# A nanobody against a rosid ARM repeat superfamily protein

The target was an ARM repeat superfamily protein from rosids: MHQSVSLLHVKDPLFKRMGASRLARFAIDDQRRMKIVEIGGAQELLNMLGSARDERTQKEALKALSALSKDDSDIVSTIADEAVKALHNGGAISVIKSTPDTFEDAEIGAYKSNLLKRFQDLRYDISS

The starting nanobody, numbered sequentially like the target, was: EVQLVESGGGLVQAGGSLRLSCAASGRTSDINRMGWFRQAPGKERTFVARIFLNTGSTYYADSVKGRFTISRDNAKNTVYLQMNSLKPEDTAIYYCAARGLPVGRPPTNYWGQGTQVTVSS

Backbone model:
């Protein structure tokens, strides 16, 4: 996973999208999501989203963030909450809200809404 | 400091329906999700369904999808499990569970005492 996170630093958006896609595919359970968080992947995905200048790169970052924040755990698991907490501590709400909606790609709006709902699930304040 | 009380269990024939209720009391403002686990005789407790109280977002175990529906009434601090198309393998003690995320404290899990559901063939 360190190689996939390293791709997020590369200036070329193609490599950033490759890294994000690999992280999204790796983020299939709470253990793997926490491994991504432990190596700084959450913050790097947020940096990718915040610096993206094209819709394709924005969408790949949002997809990876969605996979990282997915809650398919039971009531008592703490690991899913920790991934969302790490994203919150990294300023995710502000970065997601600052990502432009586009009229021509409704998927970006849907990813943004679904991600913000994850923070609402855990009672984080998303209003500002 | 949260108490959970289940009700609605009983004996029902296969194909039938039951509705379980779980009422929460105490410091309920800390709870962000509630749901159900079940434990069949001689087996481990397994996840059934949960709902986030703030948003209503639901999640179900594969074995109950399409048959069970979890819902909430926040005014009553109560969650419900509507169980339809019941099968003998649904026979278990059903436990209500809740998770609290108090500010500045570790997350806390709360459990009810359980209610028996028996599905006869």

All structures and outcomes here were predicted by computer, and none was measured experimentally.

## The arginines around target Ile75

The first trial, R50D/R99E, made predicted affinity fall steeply from that of the starting design, the initial reference. Binder Arg50 in CDR2 had formed a salt bridge with target Asp71, and Arg99 in CDR3 another with target Asp81, while both lay against target Ile75. The variant could not be placed reliably, probably because acids now faced acids, though the effects of the two mutations could not be separated.

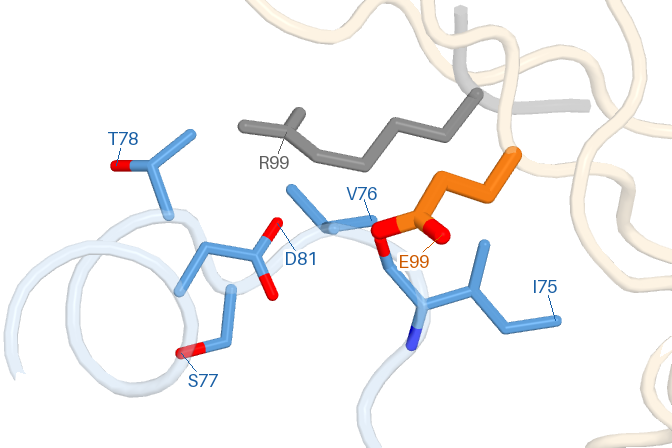
R99E is shown near target Ile75, Thr78 and Asp81, with the old side chain gray, the new one orange and target residues blue. Here and below, any dashes link polar atoms that lie close in one sampled model; the description keeps to bonds found in a majority of the models.

R33Y, in CDR1, gave a far poorer predicted binder. The arginine had rested on target Ile75 and paired with Asp81, and with tyrosine no dependable binding mode emerged. A ring could in principle cover an isoleucine but cannot supply a positive charge, so the missing salt bridge was a likely cause.

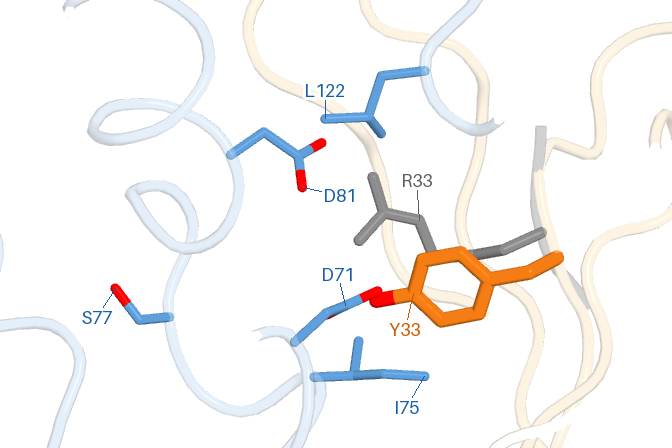
R33Y is shown with target Asp71, Ile75 and Asp81.

## CDR2 and target Lys117 to Arg123

With L53R/N54W, the modelled interaction got much weaker. Binder Leu53 had only grazed target Arg123, whereas Asn54 lay against it and hydrogen-bonded to the backbone of target Gln120. The variant's position was uncertain, leaving repulsion between arginines and crowding by tryptophan as plausible explanations.

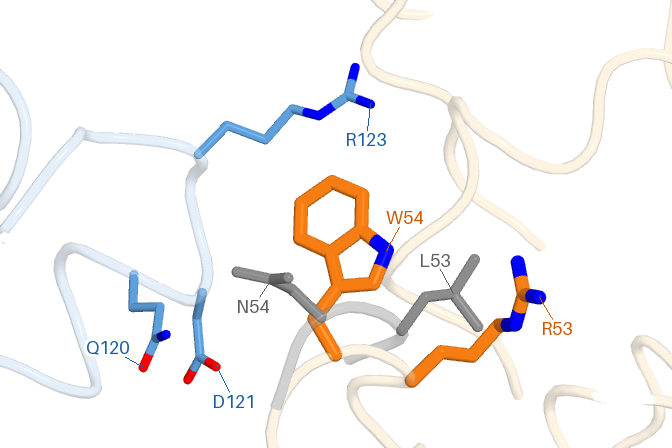
L53R/N54W is shown beside target Gln120, Asp121 and Arg123.

Predicted affinity was lower for L53E/T55R. Binder Glu53 gained a salt bridge to target Arg123, but Arg55 touched only target Gln120, where Thr55 had fitted against the helical Lys117, Gln120 and Asp121 and hydrogen-bonded to the last. Elsewhere, hydrogen bonds appeared while some packing against target Asp71, Asp74 and Ile75 disappeared. The long arginine may have shifted the binder enough to outweigh the new charge pair.

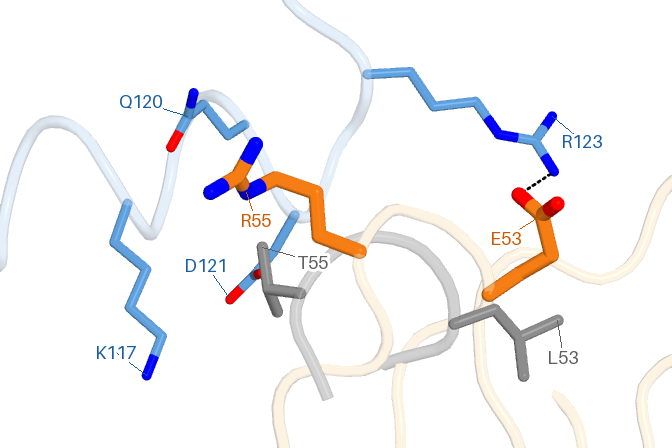
L53E/T55R is drawn with target Lys117, Gln120, Asp121 and Arg123.

## The edges near target Asp72 and Leu122

Y59H, in CDR2, left predicted affinity essentially unchanged and was not kept. Like tyrosine, histidine lay against target Asp72 and hydrogen-bonded to its backbone, although it no longer reached Ser73. Either polar ring apparently served here, which suggested that the serine contact contributed little.

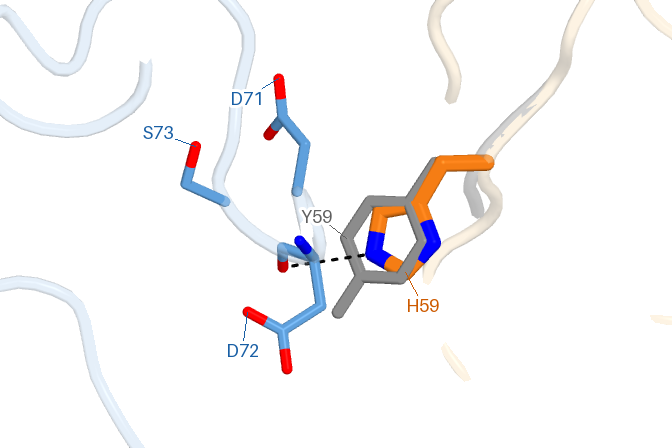
Y59H is shown next to target Asp72 and Ser73.

The CDR3 mutation L101T raised predicted affinity and became part of the reference. Leucine had only brushed target Asp81 and Leu122, and threonine made no consistent contact. Binder Arg50 also lost its hydrogen bond to the backbone of target Asp71, so the contacts did not explain the gain.

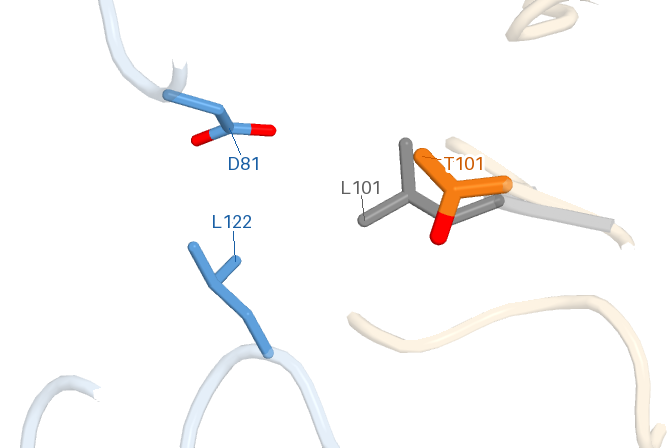
L101T is shown near target Asp81 and Leu122.

## CDR2 between target Asp71 and Asp121

T55S made a poorer predicted binder than the new reference. Serine still touched target Lys117 and hydrogen-bonded to Asp121, but lacked threonine's packing against Gln120 and Asp121. Binder Asn54 let go of target Gln120 and Arg123, and binder Ser57 of target Asp121, although Arg50 recovered its backbone bond. Threonine's extra methyl group therefore seemed to help seat the whole CDR2 turn.

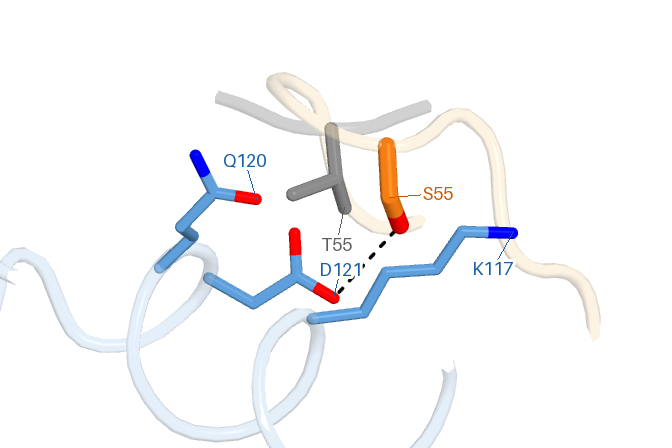
T55S is drawn against target Lys117, Gln120 and Asp121.

Next came F52E/N54Y, and predicted affinity fell sharply. Binder Phe52 had lain against target Asp71 and Asp121, so glutamate would put a negative charge between acids. Tyrosine might also have been too large to reproduce the bond from binder Asn54 to the target Gln120 backbone. No trustworthy complex was obtained to check either idea.

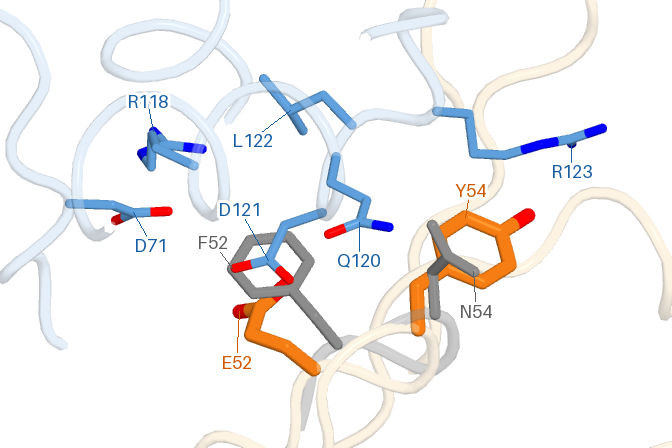
F52E/N54Y is shown among target Asp71, Gln120, Asp121 and Arg123.

N54Q/T55N weakened the modelled interaction greatly. The original residues had held the target from Lys117 to Arg123, with hydrogen bonds to Gln120 and Asp121, but the variant had no well-defined placement. Both replacements were neutral and polar, which suggested that this turn depended on side-chain length and shape as well as polarity.

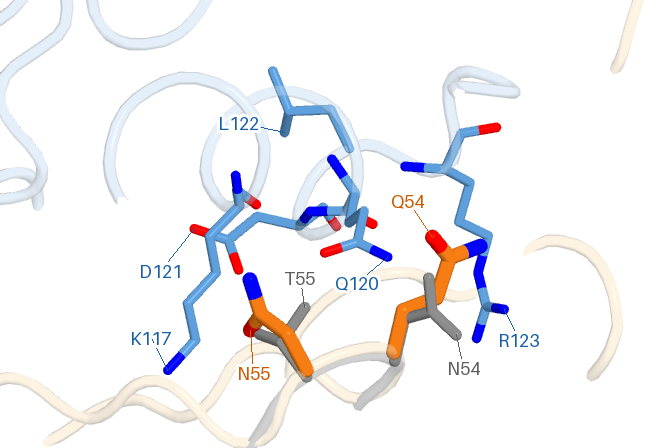
N54Q/T55N is laid onto the earlier design's pose beside target Lys117, Gln120, Asp121 and Arg123.

For R50L/L53V, predicted affinity was far lower. Binder Arg50 had paired with target Asp71 and leaned on Ile75, while Leu53 hardly reached target Arg123. The new contacts could not be read with confidence. Losing the salt bridge was the likelier cause, consistent with the earlier variant containing R50D, but position 50 was never mutated alone.

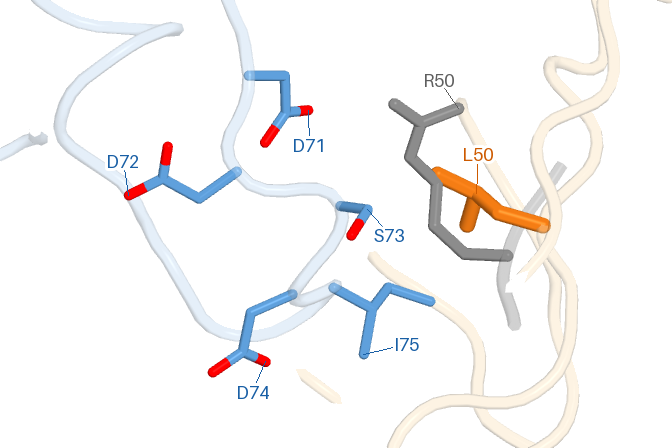
R50L is shown along the target loop from Asp71 to Ile75.

## CDR1 and CDR3 at target Arg123 and Val76

S29F/N109L gave a better predicted binder, which became the reference. In CDR3, Asn109 had touched only target Val76, whereas leucine covered both Ile75 and Val76. In CDR1, Ser29 had skimmed target Arg123, and phenylalanine found no lasting contact, so the hydrophobic match at 109 was the more plausible contributor, though it was not isolated.

Binder Arg99 meanwhile exchanged its salt bridge with target Asp81 for hydrogen bonds to the backbone of Ile75 and Val76, and binder Arg50 regained its bond to the target Asp71 backbone. Binder Asn32 and Trp111 lost their packing against target Arg123 and Val76, respectively.

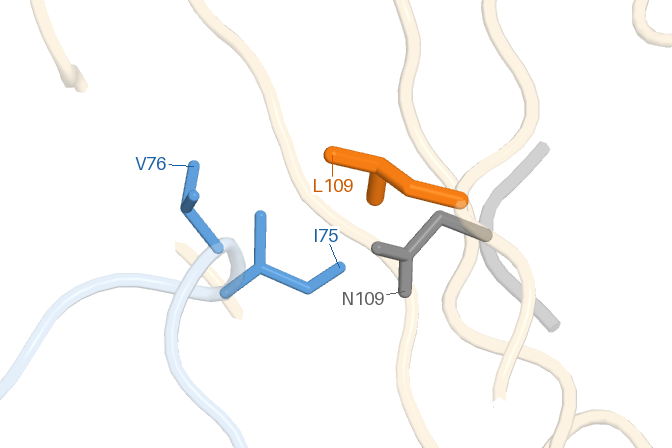
N109L is shown with target Ile75 and Val76.

## CDR2 and CDR3 around target Asp121 and Asp81

T55E/S57Y sent predicted affinity far below that of the updated reference. Binder Thr55 and Ser57 had both hydrogen-bonded to target Asp121, and without them the binding geometry was unresolved. An acid and a bulky ring were probably ill suited to a carboxylate that small hydroxyl side chains had approached closely.

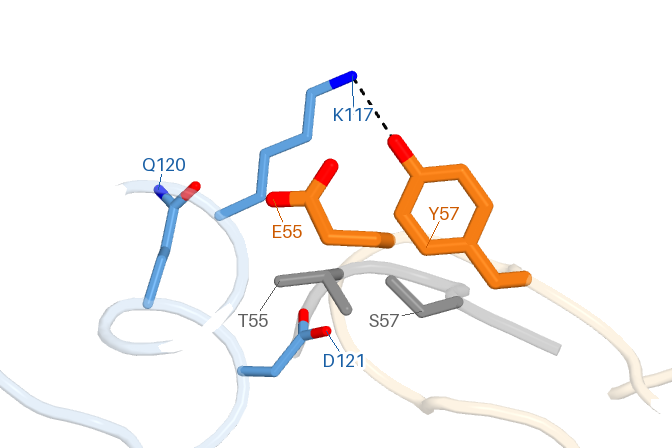
T55E/S57Y is drawn near target Lys117, Gln120 and Asp121.

The modelled interaction also got much weaker with S57E/T101F. Binder Glu57 lost serine's bond to target Asp121 and scarcely met Asp71. Phe101 settled against target Asp81 and Leu122, where threonine had at most grazed Asp81. Binder Asn32 gained a bond to the target Asp121 backbone, and binder Arg33 a salt bridge to target Asp71. Placing glutamate among acids may have outweighed these additions, though the phenylalanine could also have been unfavorable.

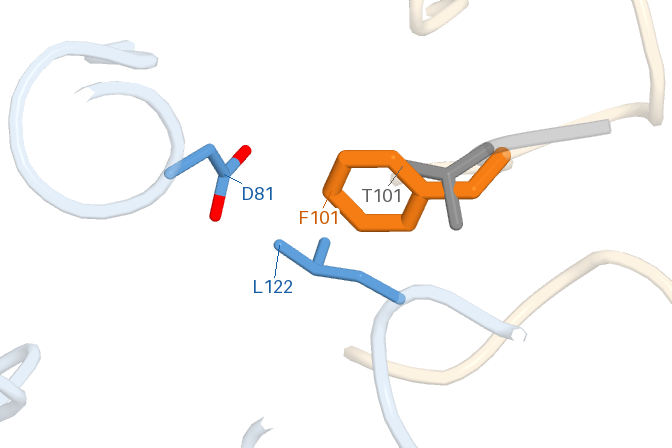
T101F is shown by target Asp81 and Leu122, with the old binder laid onto the new pose.

With F52Y/T101L, predicted affinity rose, and both mutations were carried forward. Binder Tyr52 kept a ring against target Asp121 and replaced phenylalanine's packing on Asp71 with a hydrogen bond. The restored Leu101 touched target Asp81 and Leu122 only lightly, while binder Asn32 and Arg33 gained bonds to the backbones of target Asp121 and Ser77, respectively. Since leucine had earlier fared worse than threonine, the tyrosine hydroxyl was the likelier source of the gain, though it was not tried alone.

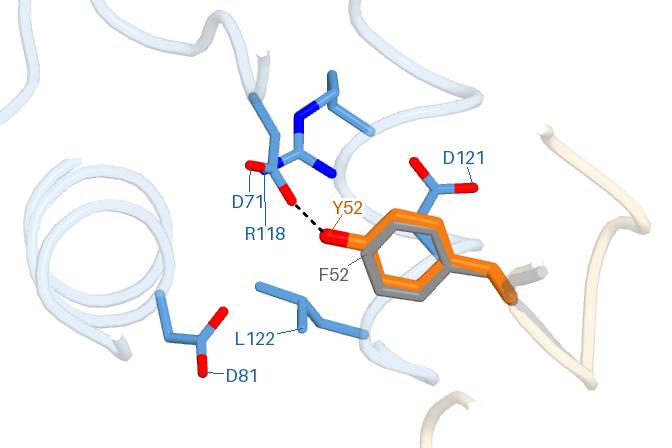
F52Y is shown with target Asp71, Arg118 and Asp121.

## CDR3 along target Ile75 to Thr78

R99Y produced a much poorer predicted binder. Tyrosine lay against target Ile75 and Thr78 but lacked arginine's hydrogen bonds to the Ile75 and Val76 backbone. Binder Arg33 picked up a bond to that backbone at Ile75, yet binder Phe37, Pro107 and Leu109 lost their packing against target Val76, Thr78 and Ile75, respectively. Arginine probably held this loop where its neighbors could reach it.

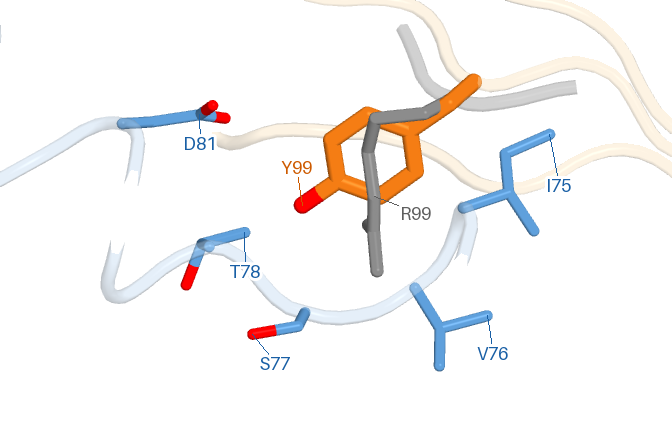
R99Y is drawn beside target Ile75, Val76 and Thr78.

## The whole interface

The best design came from the F52Y/T101L trial and had far higher predicted affinity than the start. With position 101 back to leucine, its net mutations were S29F/F52Y/N109L.

Its sequence was: EVQLVESGGGLVQAGGSLRLSCAASGRTFDINRMGWFRQAPGKERTFVARIYLNTGSTYYADSVKGRFTISRDNAKNTVYLQMNSLKPEDTAIYYCAARGLPVGRPPTLYWGQGTQVTVSS

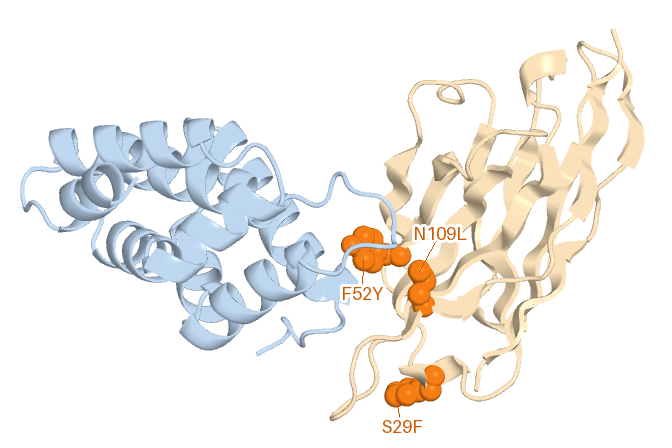
The final complex is shown with the target pale blue, the binder pale orange and side chains that differ from the start as orange spheres.

The predictions favored a binder that met this acidic surface with positive charges and hydrogen-bond donors. That meant arginine at binder position 33 for target Asp81, at 50 for target Asp71, and at 99 for the backbone of target Ile75 and Val76. Those two hydrophobic target residues suited nonpolar partners, supplied by binder Phe37, Ala97 and Leu109.

In CDR2, the favored arrangement had Tyr52 spanning target Asp71 and Asp121, with the compact polar Asn54, Thr55 and Ser57 against the target helix. Binder position 59 accepted tyrosine or histidine, and CDR1 held target Arg123 through the backbone of residues 29 and 31. The predictions argued against removing the arginines, resizing the side chains at 54 and 55, or putting acids at 50, 52, 55, 57 or 99, although the evidence against acids came entirely from paired mutations.